Tuning a minibinder against an SgcJ/EcaC family oxidoreductase

A tryptophan on a helix, flanked by a lysine and a glutamine, is the landmark of this site on an SgcJ/EcaC family oxidoreductase from Occultella kanbiaonis. The rest of the site mixes hydrophobic strand residues with polar and charged side chains.

The target sequence is: MSQTSHTNAEPDLAGLDEYFADLREAWASGDARRYADLFTQDATYVIFAGIASVGRDAIARDHEPVLTKWQRGTRMSMNVLERRVLAPGVVSVLTEGGIGKGARLPLDKLQTFTLVRTADGWRCAAFQNTKRNRLFVAMNARAMRKLKGRG

The 92-residue starting binder is: QVEISAEELLKFLESFAKQLQDEAAFIFVERFKRRVEARREEKGGGEAKVEIPKEEAEEVMEQFLRFFKFSPKDDKELAREFLRTFERLLNR

Predicted structure:
């Protein structure tokens, strides 16, 4: 039996790479409404240290000064770590990423996107990130080496 | 009844948000700025000065402190500088 399942394969992820390209381009453009339009009307946007923007309008309002002043001229980095189809038209995406300038962009956040397919393409219904702790990451790597060494 | 300048607290928070360079810290500061502006409008707008109770300033400081990382040495030293600077603001 060599057939591939259609329900959890490439067709269920069609347009996803383009969604993330659009997200990065919206950030770089400095247009908070364009950025917020990539989220659903009732989306939750939760970032490090417990800041939550609830709803597309709140996301736009919170990001207007970020994109036009505080982090103007920055770009978003992103590596997709995992994609999981949760249901038809619903995908969970785990990424690492960051915001910065210059040739080497940071990858200091772990991020989860819950994406839903709408008539107008993919939109994010829930976003959450956390900031990496370099000491915690090193401690986890040491712990994993000990587990692998148990035999 | 101790009150401090909301404008001075805002400048203080902006300075540390610039050092943190974090989306969350920037959003927090801009939300605080909007809260100060709303109170200024309640006082008639324009050049009106806004003062806030010490207890409210301490709450804002405690919330902002969450944005510092405590693992890298630079983040711990920045958090200590933040606390020292805030103490001076309260004692003016």

Every structure here, and every gain, loss or tie, is a computational estimate rather than a measurement.

The binder's second helix supplies most of the starting interface. Its Glu23 hydrogen-bonds to target Tyr45 and His63, its Ala24, Ile27 and Phe28 gather around target Ile51, and its Phe26 and Glu30 meet the landmark, Trp70. Each round modifies the running best, initially this design.

Round 1. How does binding shift, if at all, with Glu23→Phe/Phe67→Ile? Prediction: It shifts downward. Binder Phe23 still lies against target Trp27 and Ile47 but cannot make the glutamate's hydrogen bonds. On the binder's third helix, Ile67 loses target Ile51 and only grazes Phe48 and Ala49. Either loss could explain the drop.

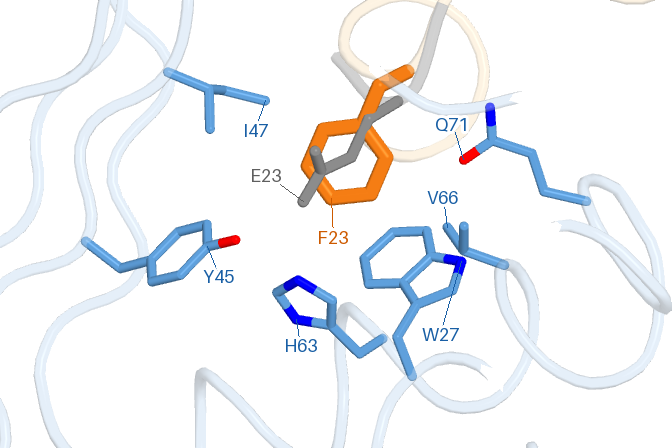
Glu23→Phe among target Trp27, Tyr45, Ile47 and His63, with the old side chain gray, the new one orange and target residues blue. The close-ups each come from a single predicted structure, whose polar contacts are dashed; some don't hold up in repeat predictions, and the text doesn't count them.

Round 2. Does Asp22→Val/Lys69→Glu affect binding? Prediction: It seems to, and binding weakens. Binder loop residue 22 trades a salt bridge with target Lys131 for hydrophobic contact with Phe48, while binder Glu69 finds no lasting partner. The pose shifts, and binder Glu23 loses its hydrogen bond to target Tyr45, which may add to the cost.

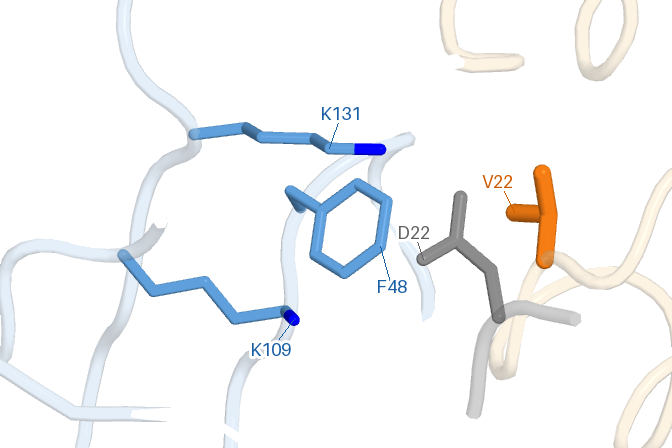
Asp22→Val beside target Phe48, Lys109 and Lys131.

Round 3. Does Ala24→Val/Ile27→Phe tighten or loosen the modelled complex? Prediction: It loosens it greatly. Binder Ala24 originally rests against target Ile47 and Ile51, and binder Ile27 against target Ile51 and Asp62. Both replacements are larger, so crowding is plausible, but the variant has no reliable placement to inspect.

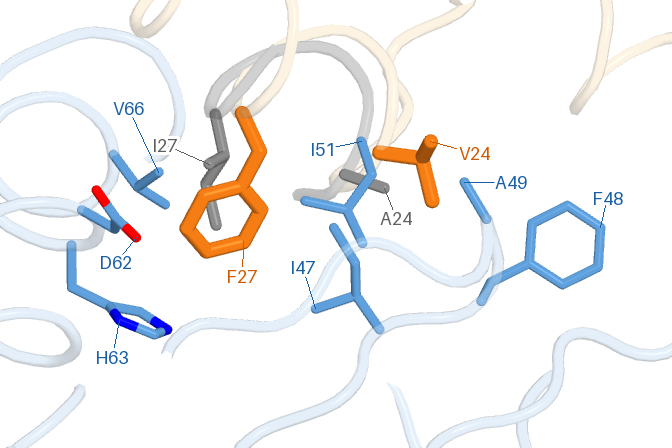
Ala24→Val/Ile27→Phe with target Ile47, Ile51, Asp62 and their neighbors.

Round 4. Would Glu51→Phe/Lys69→Ala bind better or worse than the running best? Prediction: Neither; about the same. Binder position 51, on a strand, has no lasting target contact before or after. Alanine at binder position 69 removes a positive charge near target Lys131, but that repulsion appears to matter little. The starting design stays.

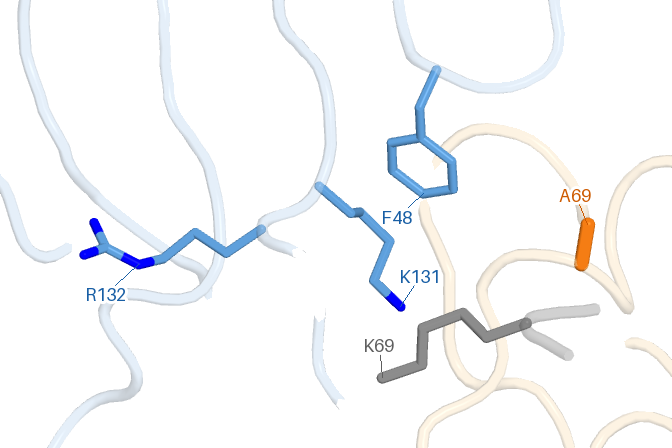
Binder Lys69→Ala with target Phe48, Lys131 and Arg132.

Round 5. Which way, if any, does binding move with Phe67→Leu/Ser71→Leu? Prediction: It stays about level. Binder Leu67 touches target Phe48 and Ala49 instead of Ala49 and Ile51, perhaps an even hydrophobic exchange. Binder loop residue 71 gives up only a faint contact with target Asn133. Neither substitution is kept.

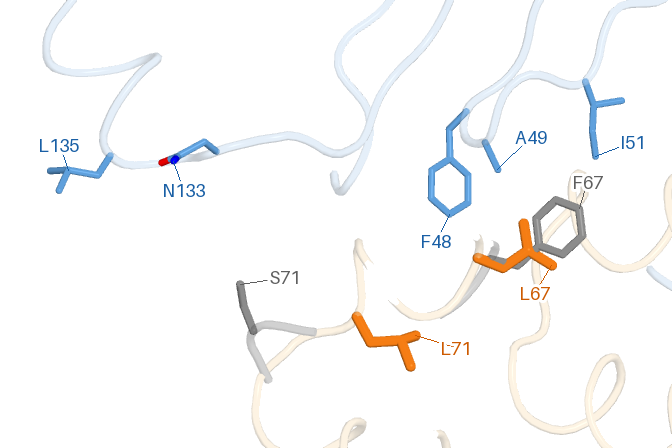
Phe67→Leu/Ser71→Leu with target Phe48, Ala49, Ile51 and Asn133.

Round 6. Does Glu23→Lys/Lys33→Thr make a difference to binding? Prediction: Apparently so, as binding weakens sharply. The variant cannot be placed with confidence. Thr33 removes a second-helix charge near target Lys69, which ought to ease repulsion. Suspicion therefore falls on binder Lys23, which reverses the charge facing target Tyr45 and His63 and cannot accept hydrogen bonds as glutamate does.

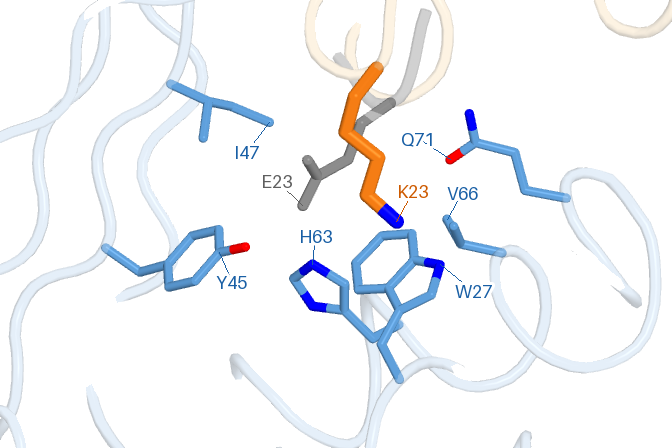
Glu23→Lys laid onto the earlier design's pose, among target Trp27, Tyr45, Ile47 and His63.

Round 7. Is the modelled complex tighter or looser with Ile27→Tyr/Arg31→Lys? Prediction: Much looser, with no dependable pose. In the running best, Arg31 hydrogen-bonds to the backbone of target Ala52 and pairs with Asp62, a double role that lysine may struggle to fill. Binder Tyr27, like phenylalanine earlier, may also be too bulky beside target Ile51.

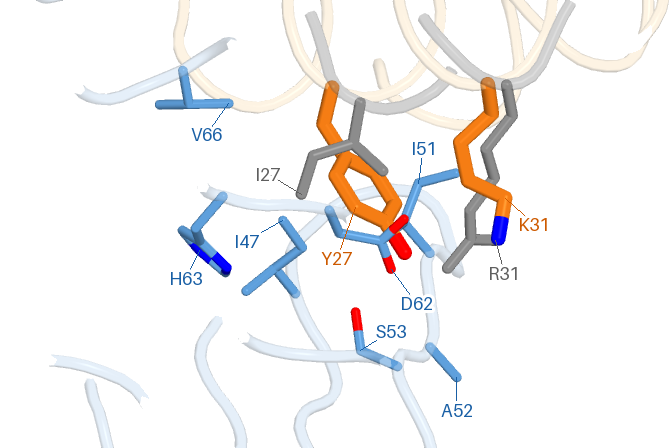
Ile27→Tyr/Arg31→Lys laid onto the earlier design's pose, near target Ile51, Ala52 and Asp62.

Round 8. Would Asp22→Glu/Ala24→Met bind better or worse than the running best? Prediction: Far worse. No convincing arrangement emerges. Binder Glu22 keeps the charge that pairs with target Lys131, though on a longer arm, whereas Met24 adds bulk where alanine meets target Ile47 and Ile51. As in round 3, limited room is a reasonable guess.

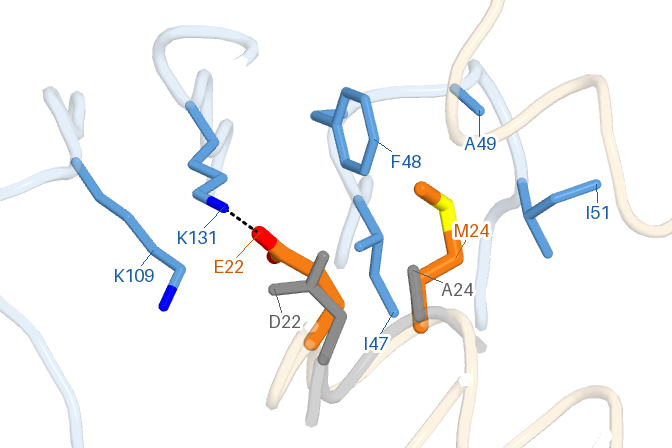
Asp22→Glu/Ala24→Met with target Ile47, Ile51, Lys109 and Lys131.

Round 9. How does binding shift, if at all, with Ala48→Val/Ser71→Ala? Prediction: It shifts upward, making this the running best. Neither new loop residue holds a target contact, and Ser71's brush with target Asn133 disappears. Elsewhere, binder Phe70 settles against target Phe48, and binder Asp22 switches from target Lys131 to Lys109. The benefit may be indirect, though the Phe48 contact also appears in round 4 without a gain.

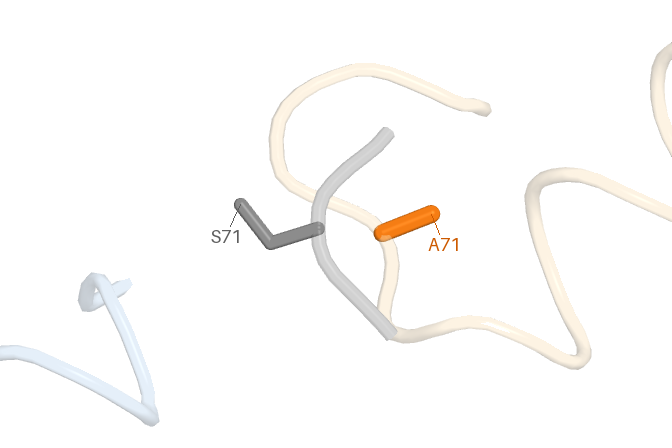
Ser71→Ala with the old binder laid onto the new pose and no target residue close enough to draw.

Round 10. Does Phe12→Leu/Gln21→Asp affect binding? Prediction: It seems to, and binding improves, so both substitutions carry forward. Position 12, in the binder's first helix, has no lasting target contact in either form. Loop residue 21 goes from skimming target Trp70 and Gln71 to skimming only Gln71. These contacts do not explain the gain.

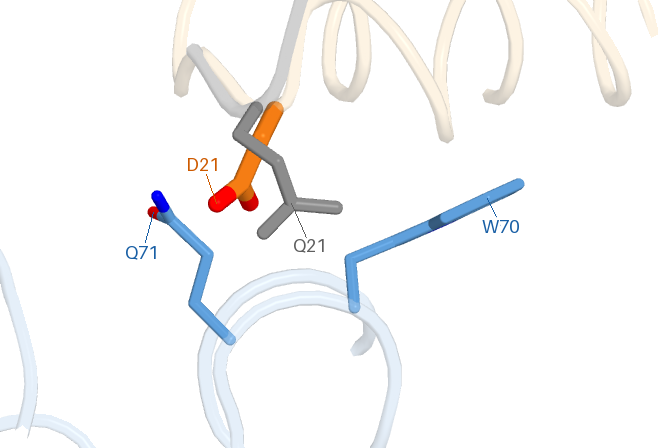
Gln21→Asp beside target Trp70 and Gln71.

Round 11. Does Glu23→Tyr/Arg31→Gln tighten or loosen the modelled complex? Prediction: It loosens it greatly. Binder Tyr23 still hydrogen-bonds to target Tyr45 and His63, and binder Gln31 bonds to target Ala52 and Asp62. Both charges are gone, however, along with position 31's salt bridge and binder Ile27's contact with target Ile51. Hydrogen bonds alone seem insufficient without suitable charge and fit.

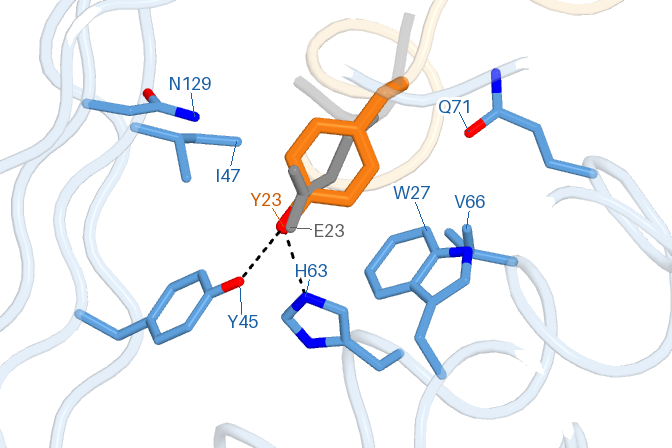
Glu23→Tyr among target Trp27, Tyr45, Ile47, His63 and Val66.

Round 12. Would Asp21→Val/Phe26→Tyr bind better or worse than the running best? Prediction: Far worse. Binder Val21 loses a marginal contact with target Gln71, while binder Tyr26 lies against target Trp70 and Gln71 as phenylalanine does. Burying the added hydroxyl could be costly, but the contacts leave so large a drop unexplained.

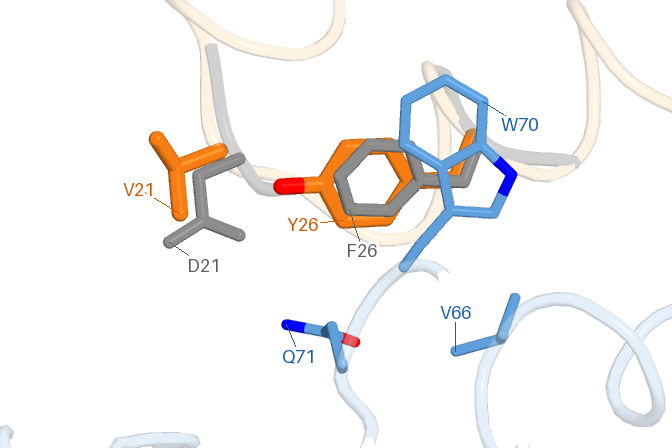
Asp21→Val/Phe26→Tyr with target Val66, Trp70 and Gln71.

Round 13. Which way, if any, does binding move with Arg34→Ala/Phe70→Met? Prediction: Steeply downward. On the second helix, Ala34 removes a like charge near target Arg61 but forfeits a salt bridge to Asp62. Binder loop residue 70 keeps target Phe48 and exchanges Lys131 for Ala49. The lost bridge, the lost aromatic ring or both may be responsible.

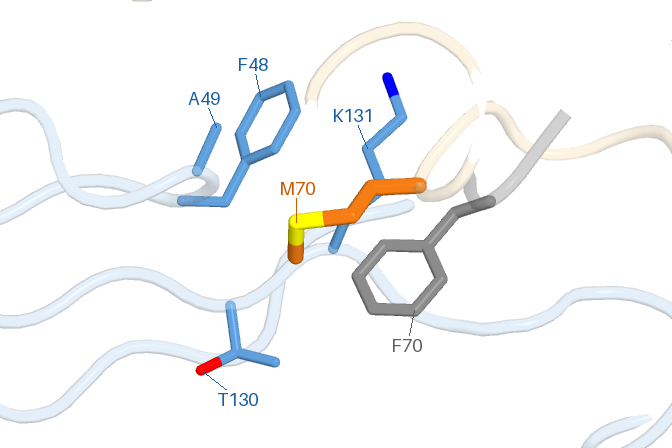
Binder Phe70→Met beside target Phe48, Ala49, Thr130 and Lys131.

Round 14. Does Glu23→Val/Phe67→Gln make a difference to binding? Prediction: It appears to, with binding much weaker. Binder Val23 touches target Trp27 and Val66 but loses the hydrogen bonds to Tyr45 and His63. Binder Gln67 lets go of target Ile51 and scarcely reaches Phe48 and Ala49. Both seem mismatched, one stripping a polar group from polar partners and the other bringing one to a hydrophobic patch.

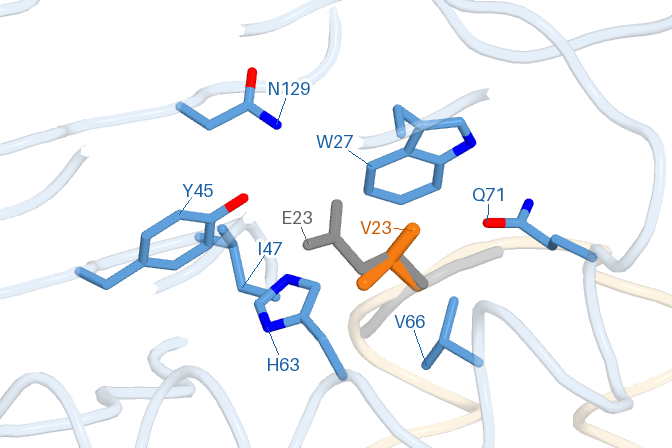
Glu23→Val among target Trp27, Tyr45, His63 and Val66.

Round 15. Is the modelled complex tighter or looser with Glu30→Tyr/Phe67→Leu? Prediction: Much looser, and its geometry is uncertain. In the running best, Glu30 rests on target Pro65, pairs with Lys69 and hydrogen-bonds to Trp70. Tyrosine cannot supply that salt bridge. Because binder Leu67 is tolerated in round 5, albeit in a different context, Tyr30 is the likelier cause.

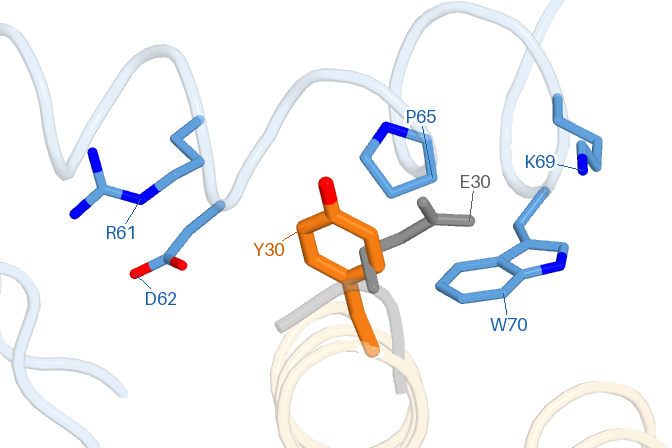
Glu30→Tyr with target Arg61, Asp62, Pro65, Lys69 and Trp70.

The best design overall comes from round 10. It carries Phe12→Leu/Gln21→Asp/Ala48→Val/Ser71→Ala and is predicted to bind better than the start, with a confidently modelled interface.

Its sequence is: QVEISAEELLKLLESFAKQLDDEAAFIFVERFKRRVEARREEKGGGEVKVEIPKEEAEEVMEQFLRFFKFAPKDDKELAREFLRTFERLLNR

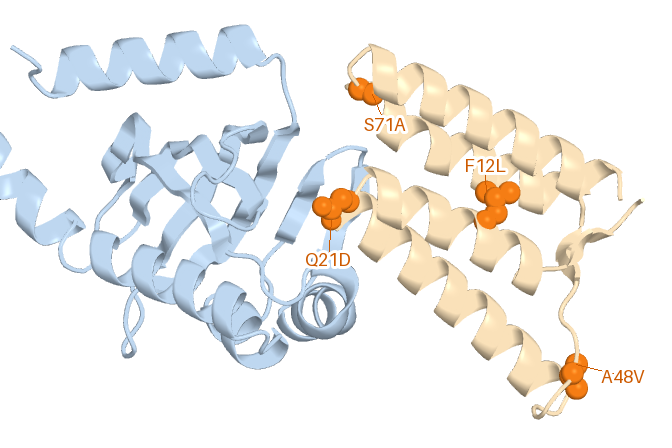
The final complex, with the target pale blue, the binder pale orange and side chains that differ from the start as orange spheres.

What does this target want? Substitutions come in pairs throughout, so lessons about single positions are inferences. The predictions favor a helix with well-placed charges: binder Glu23 facing target Tyr45 and His63, binder Glu30 facing target Lys69 and Trp70, and binder Arg31 and Arg34 facing target Asp62. A nearby binder acid, Asp22, reaches a target lysine.

They also favor closely fitted hydrophobic groups. The binder's small Ala24, branched Ile27 and aromatic Phe28, Phe67 and Phe70 cover the target's Ile47-to-Ile51 stretch, with leucine a possible alternative at 67, while binder Phe26 meets target Trp70. The computed results argue against enlarging binder positions 24 and 27, removing the paired charges, or adding polarity at 26 and 67. They favor preserving this central face and exploring positions at its edge or away from the target.